Biochemist: The target is a dinitrogenase iron-molybdenum cofactor biosynthesis domain-containing protein from Symbiobacterium thermophilum: MFALKGVQPVRIAVTALQPGPDSSVARALDRAPYLVVYDTATGTWQALDNRPVRKVSGCPADAAAELLERHRVDVLLTGTYGPAAYRALQDRFIRVRDGAAGTVRHAVSRFLQPAKATRHHHFQ

The starting design is a 67-residue minibinder: PLSEIDHDDPDEAVRLFREGARDNEELREEVDEFARQVESNARRGGADEARYRRRARQLAEAIDAAQ

Folding the sequences together gives this model.
């Protein structure tokens, strides 16, 4: 993750059960009640209410992706995602990563850690 | 450097980014994802031009920094 190694600002959203960084990560975009956004440029957290997306007459995944787009989100961290969520995010140049677990803060911290694999082939 | 090039042609941007990222597995994965997003944006008539340019700039800077 190039920007996450401290080179350029990025806005990171996480699917969340509660509206703050100490919330547990929620499993999926279209069912998560909140999206918690971390802005690496300012070091600030913002919670977005995602509950209205479940009430739309169309595709909830598309509505959630539009909400992320309006808030200038660059990448979504979530437990899992299905084809509808993936397509909705790709349509909007929003990156997505599955496997997020624990707290929102922990997921963001893991995502921002330098990649260890850059040195795994060199023993000196 | 890639960050100094105007990336007005998304297909050319993808080609340049793939070359620049060829030795970095993480960046290659990022560029492949970008290529899929470029294809999706093209099917929508290029409706998300501003997001394309933001993402292209991010990738260009990341590839330059890795070199």
């Amino acid at each position: 993750m190039f920007a996450l190694k401290g080179v350029q600002p990025v806005r990171i959203a996480v699917t969340a059960l509660q509206p703050g960084p100490d919330s547990s990560v929620a499993r999926a975009l279209d069912r998560a009640p909140y999206l918690v956004v971390y802005d690496t440029a300012t070091g600030t957290w913002q919670a977005l209410d995602n509950r209205p997306v479940r009430k739309v007459s169309g595709c909830p995944a598309d509505a959630a992706a539009e909400l992320l787009e309006r808030h200038r989100v660059d990448v979504l961290l979530t437990g899992t995602y299905g084809p509808a969520a993936y397509r909705a995010l790709q349509d909007r140049f929003i990156r997505v990563r599955d496997g997020a677990a624990g707290t929102v803060r922990h997921a963001v911290s893991r995502f921002l850690q330098p990649a260890k694999a850059t040195r795994h082939h060199h023993f000196q | 450097p890639l960050s100094e090039i105007d990336h007005d042609d998304p297909d050319e941007a993808v080609r340049l980014f793939r070359e620049g990222a060829r030795d970095n597995e993480e960046l290659r994965e990022e560029v492949d994802e970008f290529a899929r997003q470029v294809e999706s944006n093209a099917r929508r008539g290029g409706a998300d031009e501003a997001r394309y340019r933001r993402r292209a700039r991010q990738l260009a800077e990341a590839i330059d920094a890795a070199q």

Where do they meet?

Structural biologist: The binder's second and third helices surround the target's F93, a loop residue. Nearby, the target presents Q90, D91 and R92 on a helix, R95 and R97 on a strand, and E69, D74 and Q8. All the structures and binding changes we discuss are computed, not measured.

Biochemist: Would E61->S in the binder be a gain or a loss for binding?

Structural biologist: Neither, as predicted. The glutamate, on helix 3, only grazes the target's Q8, and serine makes no lasting contact, so little seems to be at stake. The starting design remains the running best.

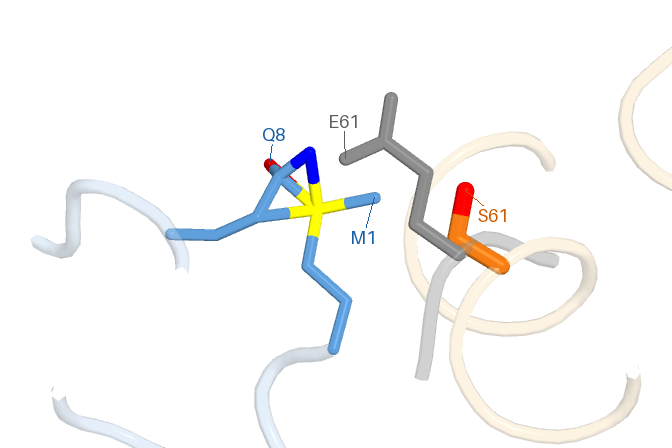
E61->S near the target's M1 and Q8, with the old side chain gray, the new one orange and target residues blue. The close-ups each come from a single predicted structure, whose polar contacts are dashed; the description keeps to bonds found in a majority of the models.

Biochemist: Should the candidate with E33->R and R51->S be considered a gain-of-binding variant?

Structural biologist: No, it is predicted to lose heavily, and no reliable pose emerges. The binder's E33, on helix 2, forms a salt bridge with the target's R97 and lies against R95, where arginine would face its own charge. The binder's R51, on helix 3, rests on the target's E69 and F93 and hydrogen-bonds to its backbone, probably beyond serine's reach. Either mutation could be responsible.

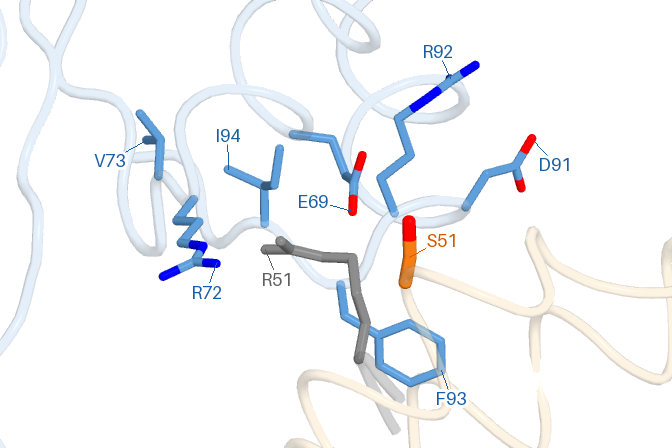
R51->S beside the target's E69, V73, R92 and F93.

Biochemist: What consequence does E30->Y with E33->I have for binding?

Structural biologist: Predicted binding becomes far weaker, again without a trustworthy pose. Both helix 2 glutamates form salt bridges with target arginines, E30 with R95 and R97, and E33 with R97. Uncharged replacements cannot do that, which may explain the loss, though their shares can't be separated.

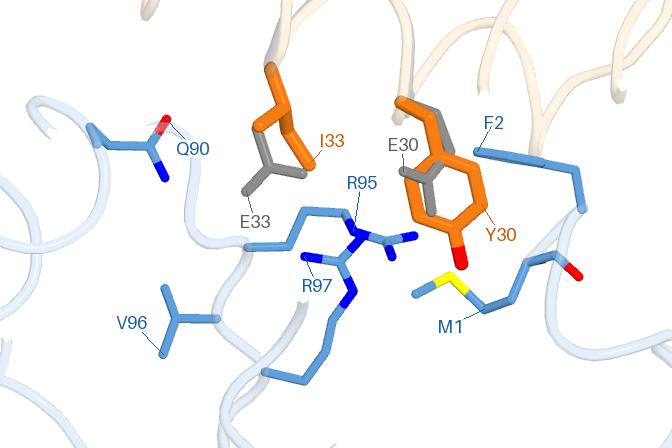
E30->Y and E33->I laid onto the earlier design's pose, near the target's Q90, R95 and R97.

Biochemist: Is binding preserved in the D48->S variant?

Structural biologist: Preserved and greatly improved, the prediction says. The aspartate, in the loop between helices 2 and 3, sits near the target's E69, so a small neutral serine plausibly relieves repulsion while making only light contact. The binder's N41 and R51 gain hydrogen bonds to the target's backbone, while its R44 loses one and its E30 loses the salt bridge to target R95. This candidate becomes the running best.

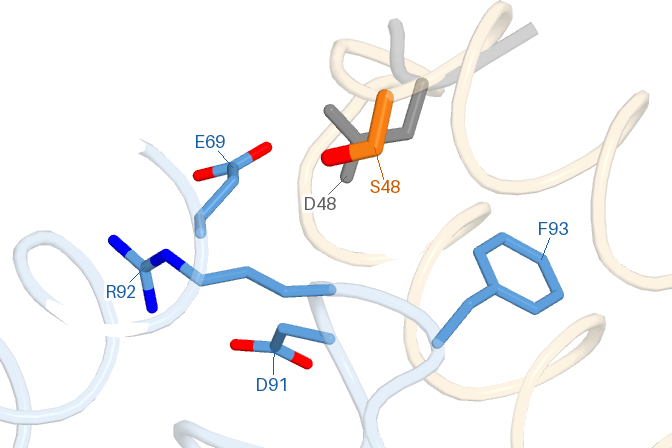
D48->S beside the target's E69, D91, R92 and F93.

Biochemist: How would binding shift if the binder took on N24->D?

Structural biologist: It is not expected to shift. Neither residue at this loop position keeps any contact with the target, so the added charge apparently goes unfelt. The mutation isn't kept.

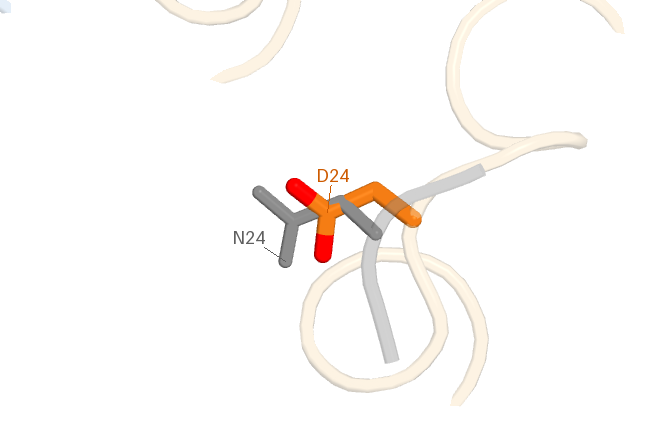
N24->D, with no target residue close enough to draw.

Biochemist: True or false: relative to the running best, V38->M would favor binding.

Structural biologist: False; it is predicted to disfavor binding. Valine and methionine both pack against the target's F93 from helix 2, but the binder's R51 loses its contact with target E69. The longer side chain may crowd a spot that suits compact valine.

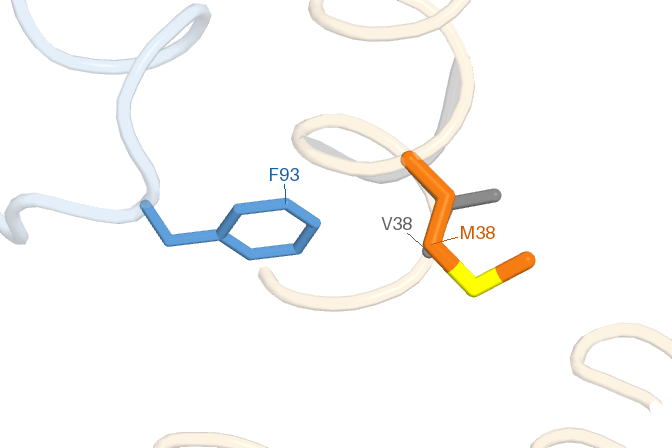
V38->M against the target's F93.

Biochemist: Would Q37->N be a gain or a loss?

Structural biologist: A predicted loss. From helix 2, the glutamine packs against the target's Q90 and F93 and hydrogen-bonds to Q90 and the I94 backbone. Asparagine keeps only the F93 contact. It has the same amide but is one carbon shorter, so reach seems to matter.

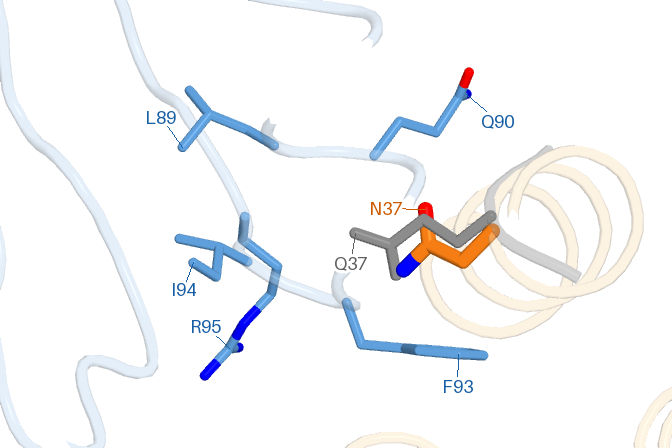
Q37->N among the target's Q90, F93 and I94.

Biochemist: Does E25->G with R54->K count as a gain-of-binding variant?

Structural biologist: No, it loses binding in the prediction. Binder position 25 has no steady contact either way, and lysine at 54 keeps the salt bridge to target D74, so direct contacts don't explain it. The binder's R44 and R51 lose contacts with the target's R92 and F93 backbone, respectively. Glycine might also loosen helix 2.

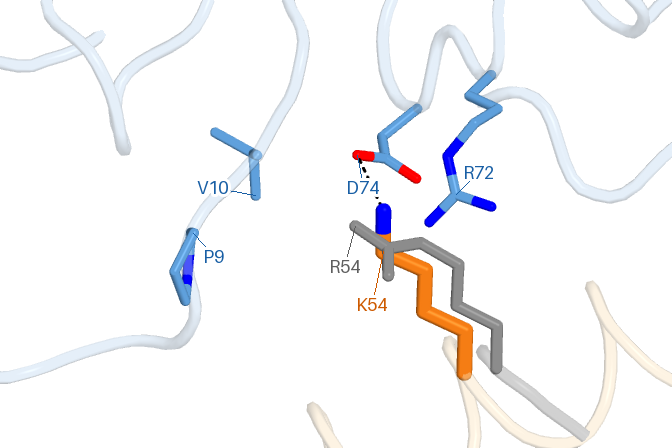
R54->K near the target's V10, R72 and D74.

Biochemist: What does Q58->L do to binding?

Structural biologist: Computed binding becomes weaker. Leucine still lies against the target's Q8 from helix 3, but the hydrogen bond from this position's backbone to Q8 disappears, as does the one from binder R51 to the target's F93 backbone. New polar contacts from the binder's E30 and E33 apparently don't compensate. This edge may prefer a polar residue.

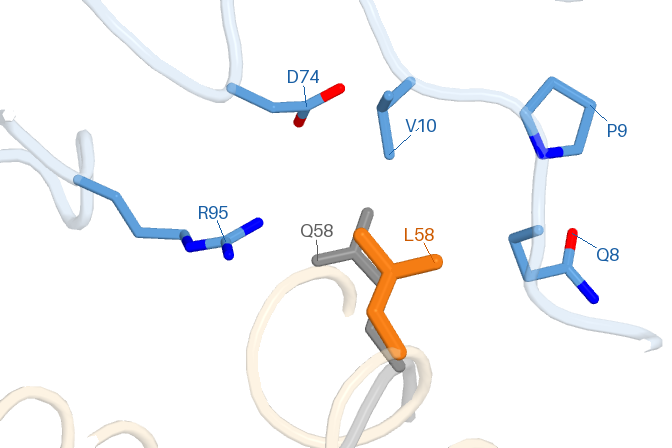
Q58->L near the target's Q8, P9 and D74.

Biochemist: Is binding preserved with F34->L and S40->R?

Structural biologist: No, it's predicted to be reduced. Both are on helix 2. Leucine still touches the target's F93, though without an aromatic ring. Arginine trades serine's hydrogen bond to target D91 for a salt bridge, but also approaches the target's positive R87. The binder's Q37 and N41 lose their bonds to the target's backbone, and I can't assign the loss to one mutation.

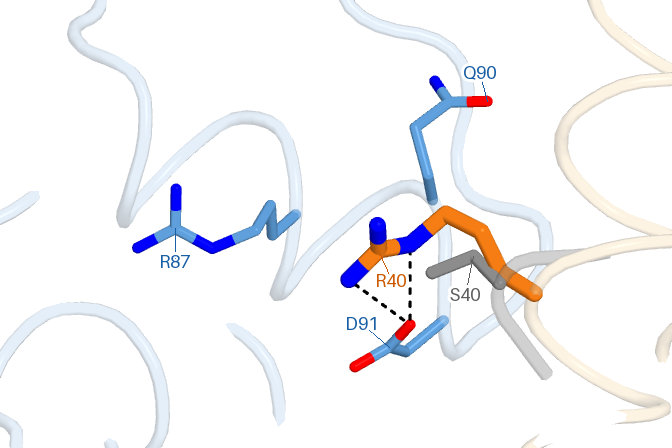
S40->R beside the target's R87, Q90 and D91.

Biochemist: How would binding shift with N41->W and R55->Y?

Structural biologist: It would likely weaken, going by the model. Tryptophan at binder position 41 keeps the contact with target F93 but loses the hydrogen bond to the D91 backbone. Tyrosine at 55 lies against the target's F93 and R95, as arginine does, without the like charge. Yet the pose moves, and the binder's F34 leaves target F93, suggesting too much bulk around that ring.

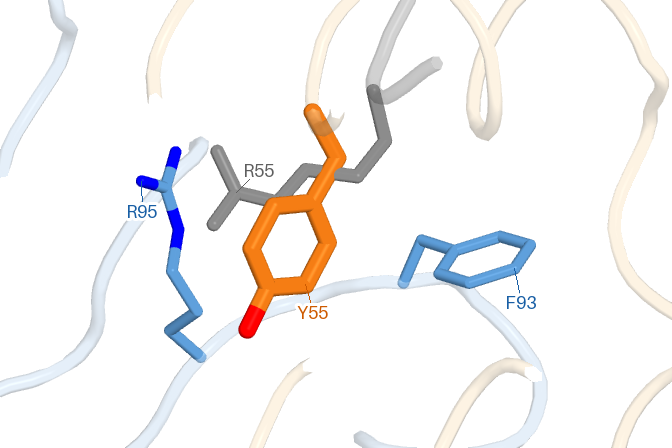
R55->Y against the target's F93 and R95.

Biochemist: True or false: R44->W would favor binding over the running best.

Structural biologist: False; it is predicted to disfavor binding strongly. The arginine, late in helix 2, lies along the target's D91 and R92. Tryptophan contacts target F93 instead, and the binder's S40 loses its hold on target Q90 and D91. A large ring seems to disrupt this polar patch.

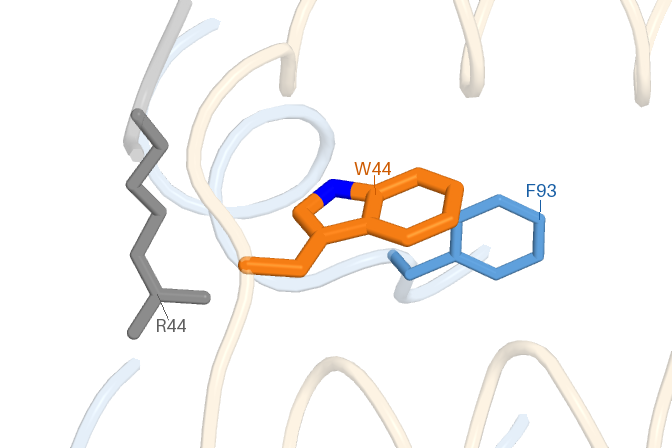
R44->W near the target's F93, with the old binder laid onto the new pose.

Biochemist: Would R51->M with E61->S be a gain or a loss?

Structural biologist: A large predicted gain. Methionine gives up arginine's hydrogen bonds to the target's backbone but keeps the packing against E69 and F93, perhaps because a long, uncharged chain is easier to bury there. The binder's S61 now hydrogen-bonds to target Q8, and its Q58 to target D74. E61->S alone makes little difference in the starting design, which points toward methionine, but the two may cooperate. Both join S48 in the new running best.

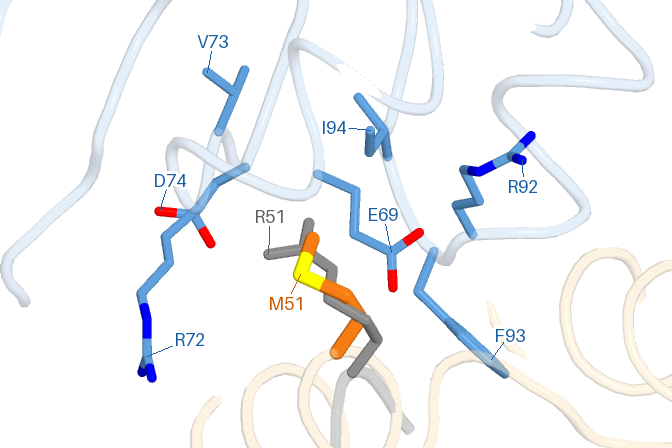
R51->M among the target's E69, V73, R92 and F93.

Biochemist: Should R44->Y be considered a gain-of-binding variant?

Structural biologist: No, it is expected to lose binding. Tyrosine keeps the contact with target D91, adds one with R87 and removes the like charge near R92, so the contacts offer no obvious cause. With tryptophan also faring poorly, I infer that a flexible, positive side chain suits the acidic D91 better than a ring does.

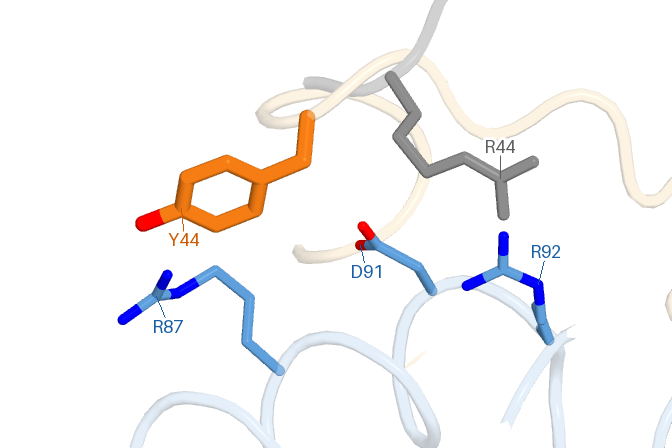
R44->Y beside the target's R87, D91 and R92.

Biochemist: What consequence does F34->Y have?

Structural biologist: Modelled binding becomes much weaker. Both rings pack against the target's F93, and the binder's Q58 even gains contacts with target Q8 and P9, so the contacts don't account for it. The added hydroxyl may be costly to bury in a nonpolar cluster.

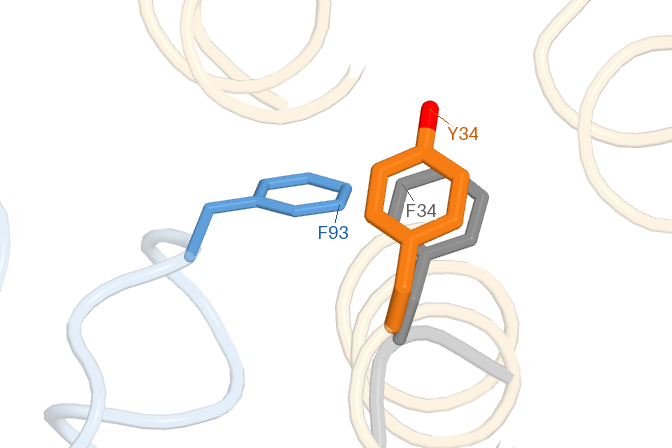
F34->Y against the target's F93.

Biochemist: Does binding hold up with E30->P and R55->K?

Structural biologist: No, the prediction has it reduced. By now the binder's E30 only brushes the target's F2, and proline makes no steady contact. Lysine at 55 rests on target F93 instead of R95, and the binder's Q37 loses its bond to the target's I94 backbone. That rearrangement could matter, as could proline straining helix 2.

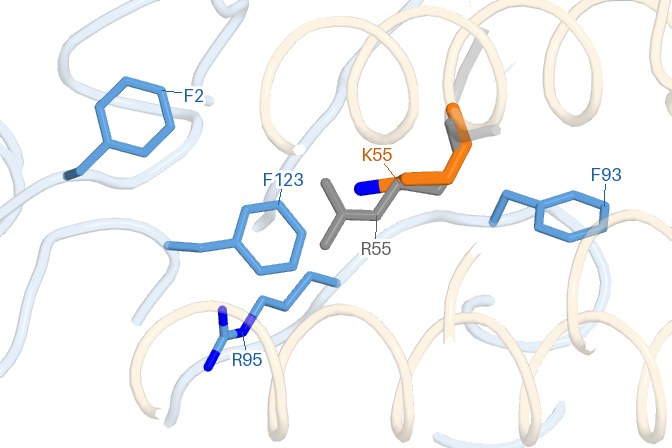
R55->K near the target's F93 and R95.

Biochemist: How would binding shift if the binder took on Q37->I and Y52->L?

Structural biologist: It is predicted to weaken sharply, with no dependable pose. Isoleucine cannot make glutamine's hydrogen bonds to the target's Q90 and I94 backbone, and leucine removes an aromatic ring that helix 3 sets against target F93. The first fits the asparagine result, but both may contribute.

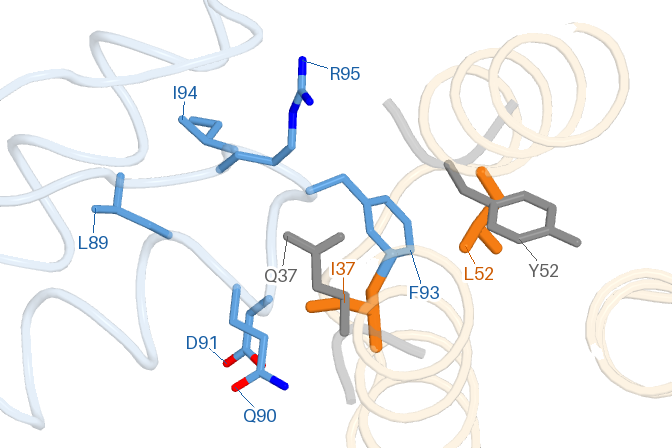
Q37->I and Y52->L around the target's Q90, F93 and I94.

Biochemist: True or false: N24->Y with V38->M would favor binding.

Structural biologist: False; the pair is predicted to disfavor it greatly. Binder position 24 stays clear of the target, while methionine still touches target F93 and the pose moves. V38->M is unfavorable alone on an earlier design, so crowding is my suspicion, though tyrosine may add to the loss.

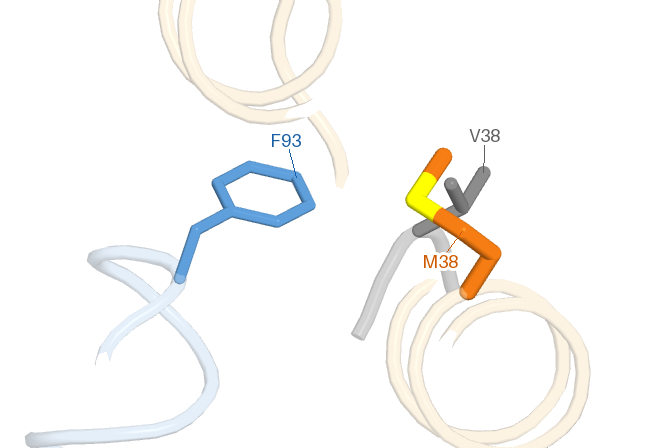
V38->M beside the target's F93.

Biochemist: Would E26->A with E30->P be a gain or a loss?

Structural biologist: Neither, by the prediction. Both helix 2 glutamates merely skim the target's N-terminal residues. Alanine instead grazes the target's H122 and F123, and proline rests on F123. These positions seem peripheral, which hints that R55->K drives the loss in the other candidate carrying this proline. The running best stands.

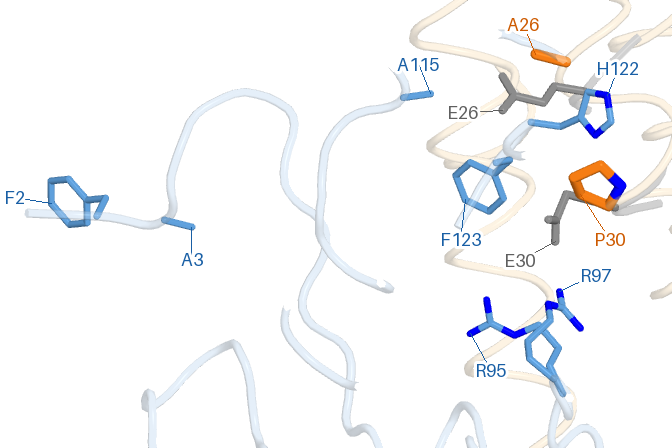
E26->A and E30->P near the target's F2, A3, H122 and F123.

Biochemist: Which design is best overall?

Structural biologist: The one carrying D48->S, R51->M and E61->S. It has a confidently modelled interface and is predicted to bind far better than the start: PLSEIDHDDPDEAVRLFREGARDNEELREEVDEFARQVESNARRGGASEAMYRRRARQLASAIDAAQ

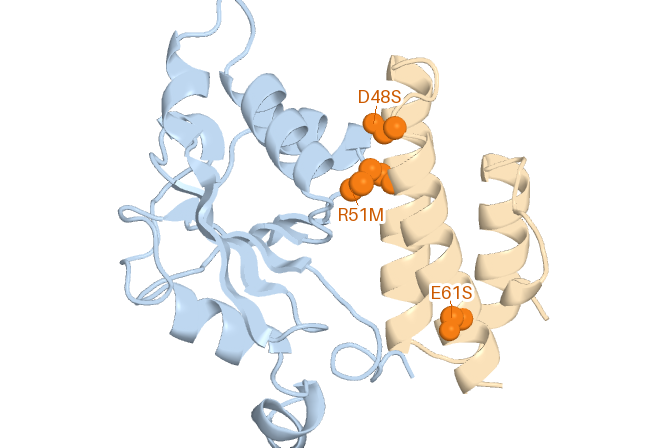
The final complex, with the target pale blue, the binder pale orange and the side chains that differ from the start as orange spheres.

Biochemist: So what does this target want from a binder?

Structural biologist: The predictions favor a snug, largely nonpolar enclosure for the target's F93, built from the binder's F34, V38, M51 and Y52, with Q37 and N41 adding hydrogen bonds to the nearby target backbone. Around it they favor small, neutral S48 by target E69, S40 and R44 by target D91, acidic E33 by target R97, basic R54 by target D74, and polar Q58 and S61 by target Q8. Binder R55 is best left in place too, though the evidence for it and several others comes only from paired mutations.

They disfavor an acid at binder position 48, a longer side chain at 38, a hydroxyl on the ring at 34, a shorter amide at 37, aromatic rings at 44, leucine at 58 and, probably, losing the acid at 33. Binder positions 24, 26 and 30 tolerate some changes but show no predicted gain.